User: How does this starting nanobody sit on its target, the KH-like domain of the GTPase Der from Nitratidesulfovibrio vulgaris?

Target: VRIPTGQLNRAMEEVITRHQPPVVRRVRPKFYYMTQAESQPPTFVLFVNDADRIQAPYAKYIEKSLRRLFGIEHAPMRVHFRSSH

Nanobody: EVQLLESGGGEVQPGGSLRLSCAASGFTFDTIAQSWYRQAPGKQREWVSVILKDGRTFYAESVKGRFTISRDNAKNTLYLQMSSLRAEDTAVYYCTSLTRTISLKFQFQDYWGQGTLVTVKP

Reply: The binder's CDR1, CDR2 and framework cover the target strands bearing Tyr32, Tyr33 and Phe47, while CDR3 meets the target helix from Thr5 to Glu13. Numbering is sequential along each chain. All structures and binding effects here are computed, not measured.

User: The opening round puts glycine in place of binder Ala33, arginine in place of Ile102 and aspartate in place of Phe106. Does this damage binding?

Reply: Ala33 rests against target Tyr33, Phe106 grazes target Arg10, and Ile102 has no steady partner. Predicted binding improves greatly, and this becomes the template, the design that further edits build on. Binder Ile32 now meets target Tyr33, and binder Trp47 forms a backbone hydrogen bond with target Ala37. Glycine may allow closer seating, though no edit is isolated.

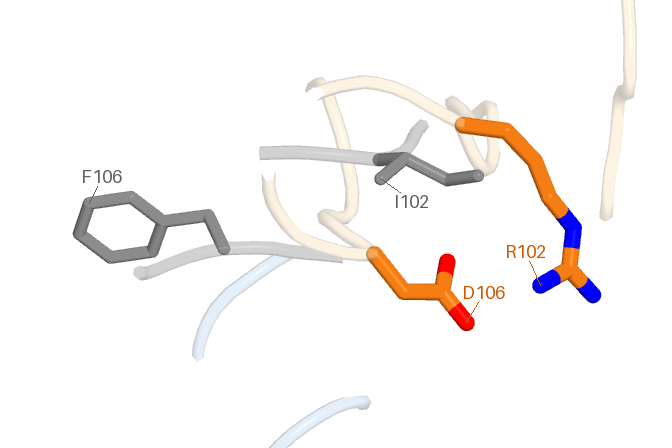
Aspartate in place of Phe106 and arginine in place of Ile102, old binder overlaid on the new pose, with old side chains gray, new ones orange and target residues (none close enough here) blue. Throughout, dashed lines are the polar contacts of just the one model drawn; the text follows the consensus of the predictions, so the two can differ.

User: How would you characterise the impact of arginine in place of binder Gly33, tyrosine in place of Leu52 and aspartate in place of Tyr59?

Reply: Gly33 skims target Tyr33, Leu52 lies against target Tyr32 and Tyr33, and Tyr59's backbone bonds to target Arg82. The modelled bound state is greatly destabilised. No reliable pose emerges; larger side chains may crowd the tyrosines.

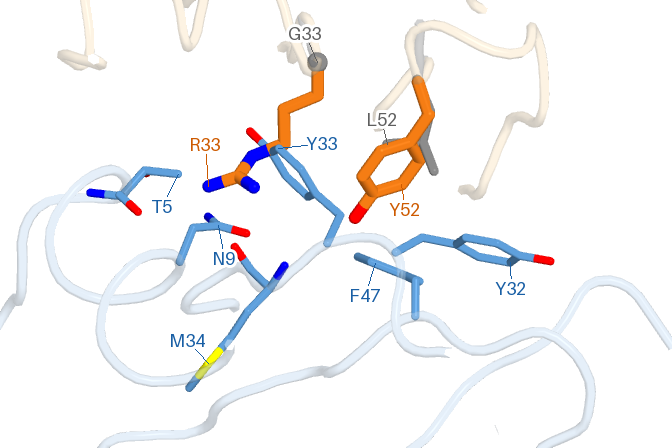
Tyrosine in place of Leu52 and arginine in place of Gly33, overlaid on the earlier pose near target Tyr32 and Tyr33.

User: Say what arginine in place of binder Lys53 and histidine in place of Arg56 do to the interaction.

Reply: Lys53 has no lasting contact, while Arg56 lies against target Tyr32 and hydrogen-bonds to it. The predicted interaction loosens sharply. His56 only brushes target Ser84, so losing the hold on Tyr32 is the likely cost.

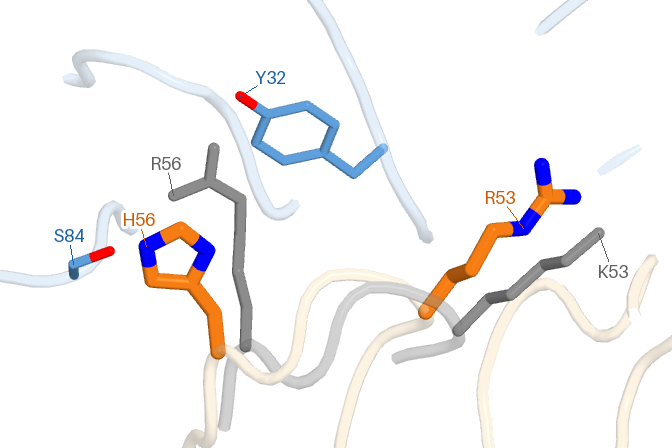
Histidine in place of Arg56 and arginine in place of Lys53, with target Tyr32 and Ser84.

User: True or false: binding weakens with leucine in place of binder Arg56, lysine in place of Phe108 and histidine in place of Asp110.

Reply: Arg56 holds target Tyr32, Phe108 covers target Gly6, Asn9 and Arg10, and Asp110 bonds to target Thr5's backbone. True, predicted binding is far weaker. The pose is uncertain, perhaps because strand and helix contacts are disturbed together.

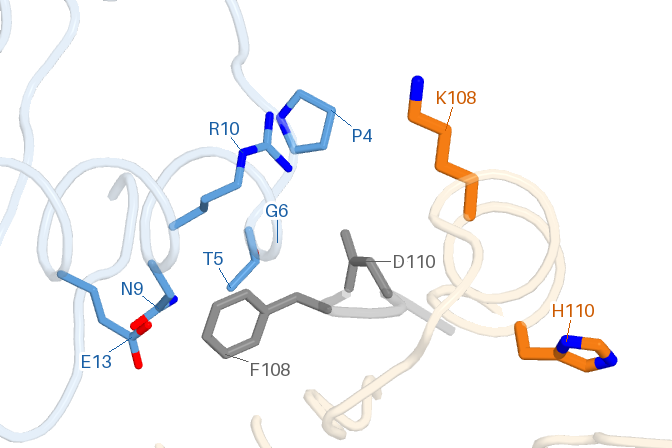
Lysine in place of Phe108 and histidine in place of Asp110, overlaid on the earlier pose near target Thr5, Asn9 and Arg10.

User: Assess whether isoleucine in place of binder Gly33 and histidine in place of Asp110 damage binding.

Reply: Gly33 sits just beside target Tyr33, and Asp110 bonds to target Thr5. They do; predicted binding suffers badly. There is no dependable pose, but crowding at 33 or losing the carboxylate at 110 could be responsible.

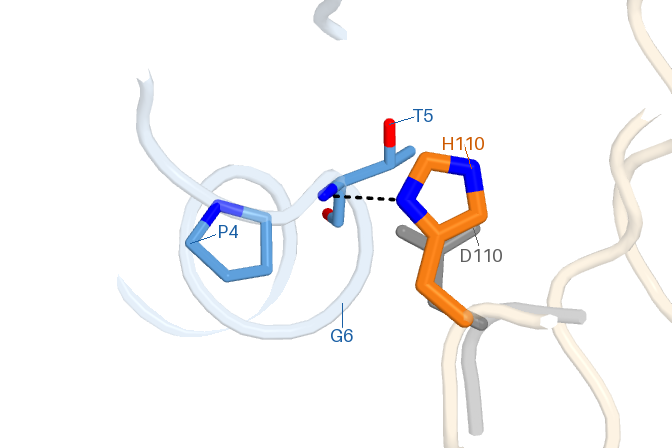
Histidine in place of Asp110, with target Pro4, Thr5 and Gly6.

User: How do serine in place of binder Val50 and glutamine in place of Asp110 affect the bound state?

Reply: Val50 touches target Tyr33 and Phe47, and Asp110 bonds to target Thr5's backbone. The computed bound state is destabilised. Gln110 keeps that bond and adds another, but Ser50 loses Tyr33, suggesting that a small polar residue covers this aromatic patch poorly.

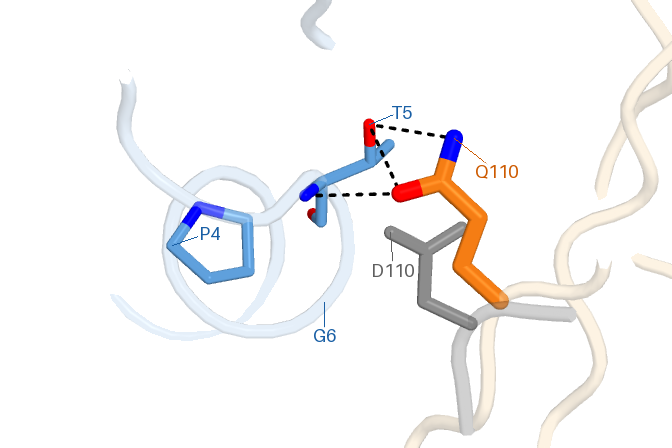
Glutamine in place of Asp110, with target Pro4, Thr5 and Gly6.

User: Say what glycine in place of binder Phe29 and proline in place of Lys105 do to the interaction.

Reply: Neither old residue steadily contacts the target. The predicted interaction tightens, and this becomes the template. The new residues make no steady contact either, so contacts don't explain the gain; altered loop shape might.

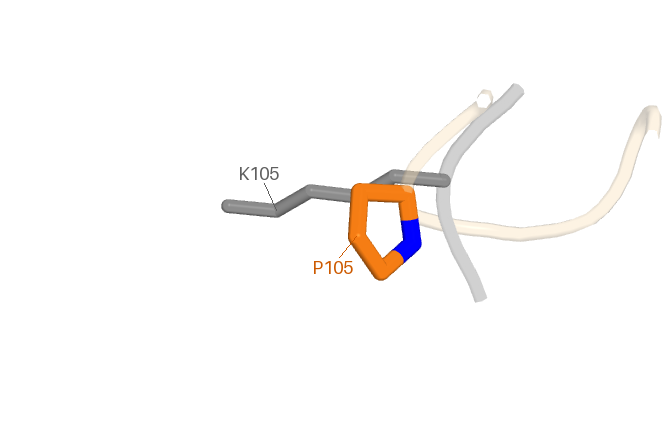
Proline in place of Lys105, with no target residue close enough to draw.

User: True or false: isoleucine in place of both binder Leu52 and Phe58 weakens binding.

Reply: Leu52 spans target Tyr32 and Tyr33, and Phe58 meets target Phe47 and Ser83. True, modelled binding is much weaker. Ile52 loses Tyr32, while Ile58 keeps Phe47 and trades Ser83 for Ser84. Shape seems to matter beyond hydrophobicity.

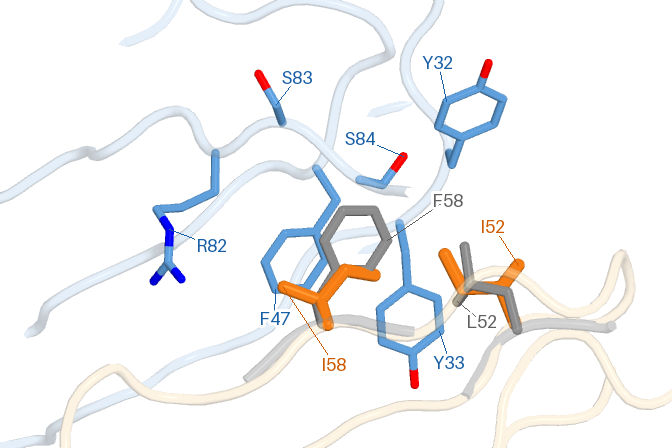
Isoleucine in place of Phe58 and Leu52, with target Tyr32, Tyr33, Phe47 and Ser84.

User: Assess whether alanine in place of binder Leu52 and histidine in place of Arg56 damage binding.

Reply: Leu52 touches target Tyr32 and Tyr33, and Arg56 bonds to Tyr32. They do; expected binding suffers greatly. Both replacements touch Tyr32, but the hydrogen bond and leucine's contact with Tyr33 disappear, probably because shorter side chains lack the reach.

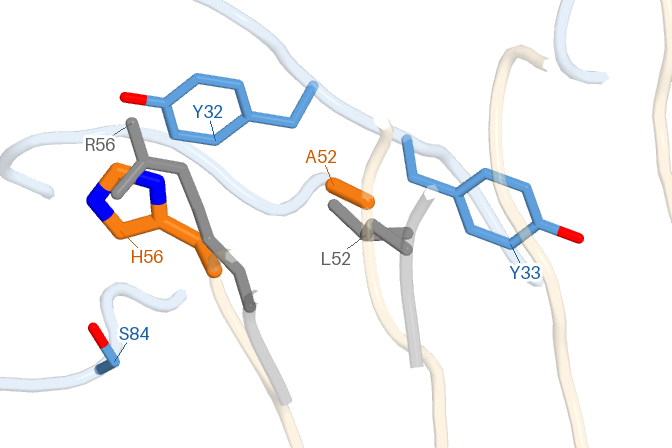
Histidine in place of Arg56 and alanine in place of Leu52, with target Tyr32, Tyr33 and Ser84.

User: How would you characterise valine in place of binder Ile32, isoleucine in place of Ser35 and proline in place of Tyr59?

Reply: Ile32 rests on target Tyr33, Ser35 grazes it, and Tyr59's backbone bonds to target Arg82. The predicted bound state is strongly destabilised. Val32 and Ile35 both meet Tyr33, but the backbone bonds to target Arg82 and Ala37 vanish. Proline, rigid and lacking an amide hydrogen, is a plausible cause.

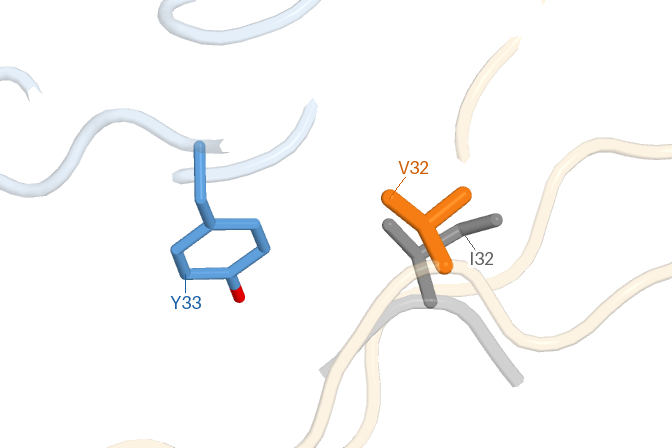
Valine in place of Ile32, with target Tyr33.

User: Say what phenylalanine in place of binder Leu98, serine in place of Asp106 and tyrosine in place of Phe108 do.

Reply: Leu98 touches target Thr5, Asn9 and Tyr33, Asp106's backbone bonds to target Arg10, and Phe108 covers the helix. The modelled interaction loosens greatly. Phe98 adds target Gly6, Tyr108 loses Asn9, Ser106 disengages, and binder Arg100's salt bridge to target Glu13 breaks. Extra bulk may displace CDR3.

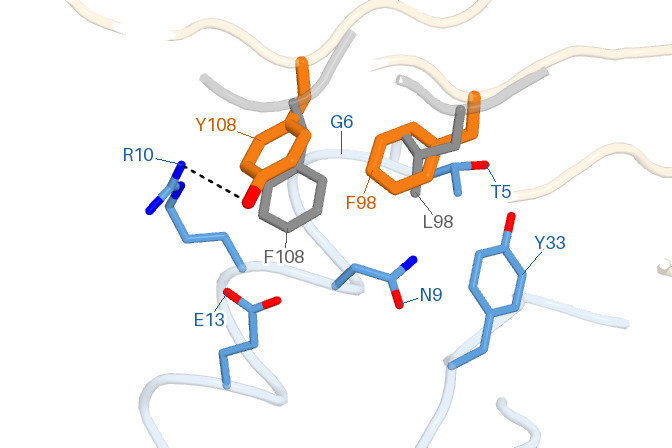
Phenylalanine in place of Leu98 and tyrosine in place of Phe108, with target Thr5, Asn9, Arg10 and Tyr33.

User: True or false: binding weakens with glutamate in place of binder Asp106, histidine in place of Phe108 and serine in place of Asp110.

Reply: Asp106 bonds to target Arg10, Phe108 lies along the helix, and Asp110 bonds to the backbone of target Thr5 and Gly6. True, predicted binding is weaker. His108 gains a hydrogen bond to target Glu13, but Glu106 disengages and Ser110 hardly reaches. Aspartate probably suits the exposed backbone amides where the helix begins.

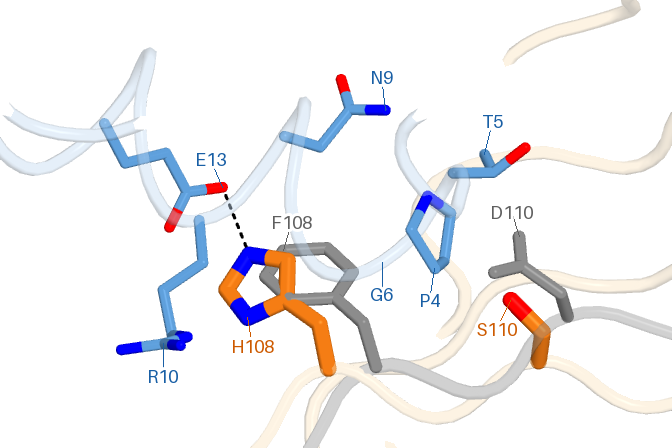
Histidine in place of Phe108 and serine in place of Asp110, with target Thr5, Gly6 and Glu13.

User: Assess whether tyrosine in place of binder Gly33, with asparagine in place of both Arg100 and Asp110, damages binding.

Reply: Gly33 skims target Tyr33, Arg100 pairs with target Glu13, and Asp110 holds the helix's start. It does; computed binding suffers severely. No trustworthy pose results, and either added bulk or lost charges could contribute.

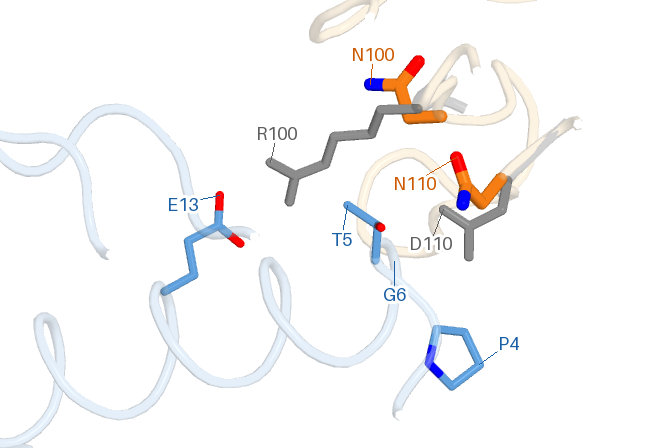
Asparagine in place of Asp110 and Arg100, overlaid on the earlier pose near target Thr5, Gly6 and Glu13.

User: How do valine in place of binder Leu98 and serine in place of Asp106 affect the bound state?

Reply: Leu98 meets target Thr5, Asn9 and Tyr33, and Asp106 bonds to target Arg10. The predicted bound state is essentially unaltered, so the template stays. Val98 keeps only Thr5 and Ser106 brushes Arg10, but binder Ile32 picks up Asn9, perhaps compensating.

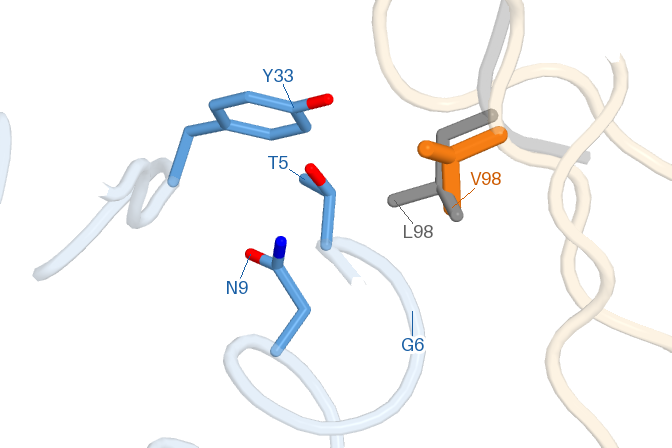
Valine in place of Leu98, with target Thr5, Asn9 and Tyr33.

User: Say what tyrosine in place of binder Ser103 and serine in place of Asp106 do.

Reply: Ser103 has no steady partner, and Asp106's backbone bonds to target Arg10. The predicted interaction loosens. Tyr103 finds no partner and the bond goes, but it also went in the previous round, so the cause is unclear.

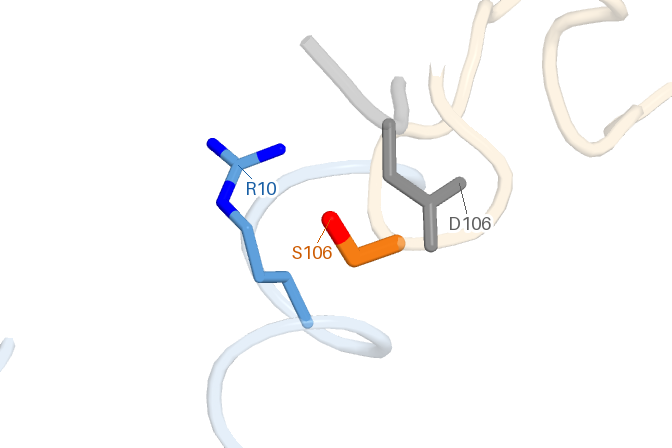
Serine in place of Asp106, with target Arg10.

User: True or false: valine in place of binder Leu98 and isoleucine in place of Gln107 weaken binding.

Reply: Leu98 touches target Thr5, Asn9 and Tyr33, and Gln107 grazes target Arg10. False; predicted binding is tighter, and this becomes the template. Again Val98 keeps Thr5 and binder Ile32 gains Asn9, while Ile107 makes no lasting contact. Ile107 or retaining Asp106 may explain the edge over the earlier valine variant.

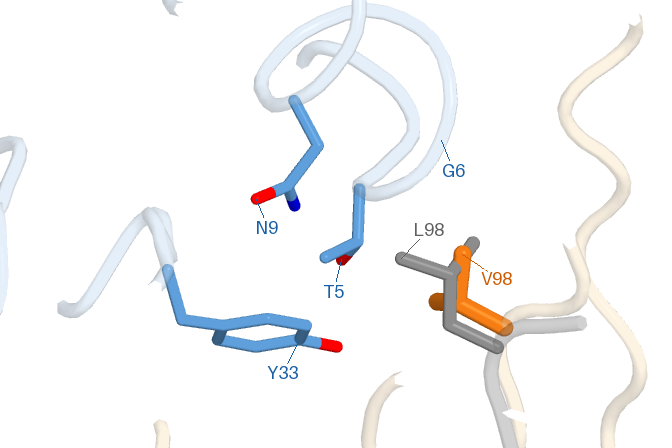
Valine in place of Leu98, with target Thr5, Gly6, Asn9 and Tyr33.

User: Assess whether threonine in place of binder Arg56 and glycine in place of Asp106 damage binding.

Reply: Arg56 holds target Tyr32, and Asp106 now sits near the like-charged target Glu13. They do; modelled binding suffers. Thr56 merely brushes target Ser84, and Gly106 grazes Glu13. Losing Tyr32 probably outweighs any relief from repulsion.

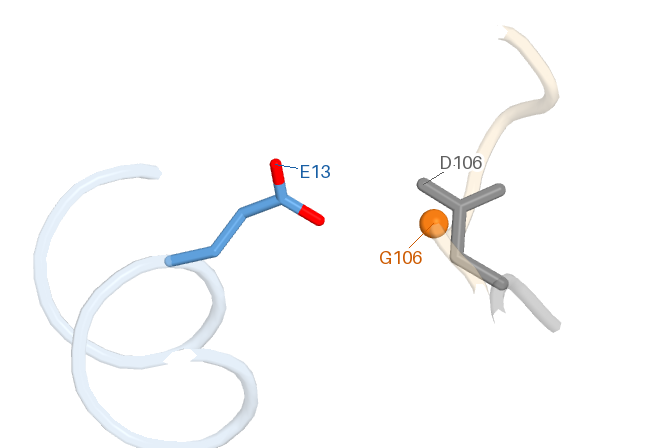
Glycine in place of Asp106, with target Glu13.

User: Which design is best overall, and what does this target want?

Reply: The best, predicted to bind far better than the start, is: EVQLLESGGGEVQPGGSLRLSCAASGFTGDTIGQSWYRQAPGKQREWVSVILKDGRTFYAESVKGRFTISRDNAKNTLYLQMSSLRAEDTAVYYCTSVTRTRSLPDIFQDYWGQGTLVTVKP

It carries forward Gly29, Gly33, Val98, Arg102, Pro105, Asp106 and Ile107.

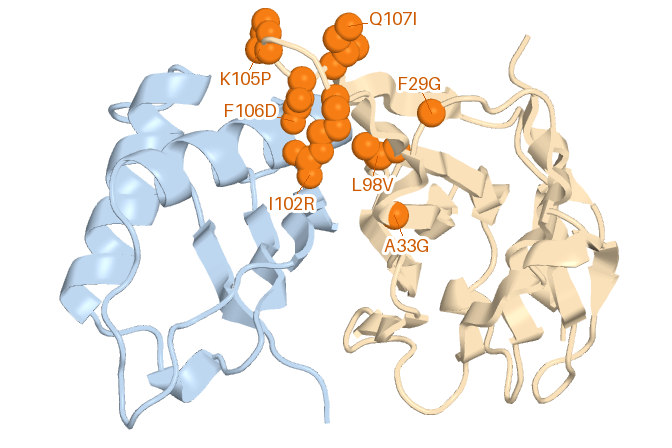
The final complex, target pale blue and binder pale orange, with side chains that differ from the start as orange spheres.

Because edits came in groups, individual preferences are inferences. Over the target's Tyr32, Tyr33 and Phe47, the predictions favor a fitted hydrophobic surface of binder Ile32, Trp47, Val50, Leu52 and Phe58, with tiny Gly33 and a long, hydrogen-bonding Arg56. Backbone bonds from binder Trp47 and Tyr59 flank that patch.

Along the target helix, they favor a modest aliphatic residue at binder position 98, phenylalanine at 108, arginine at 100 to pair with target Glu13, and aspartate at 110 to bond with the backbone of target Thr5 and Gly6. They argue against bulk at binder position 33, proline at 59, shorter side chains at 52 and 56, and enlarging 98 and 108 together.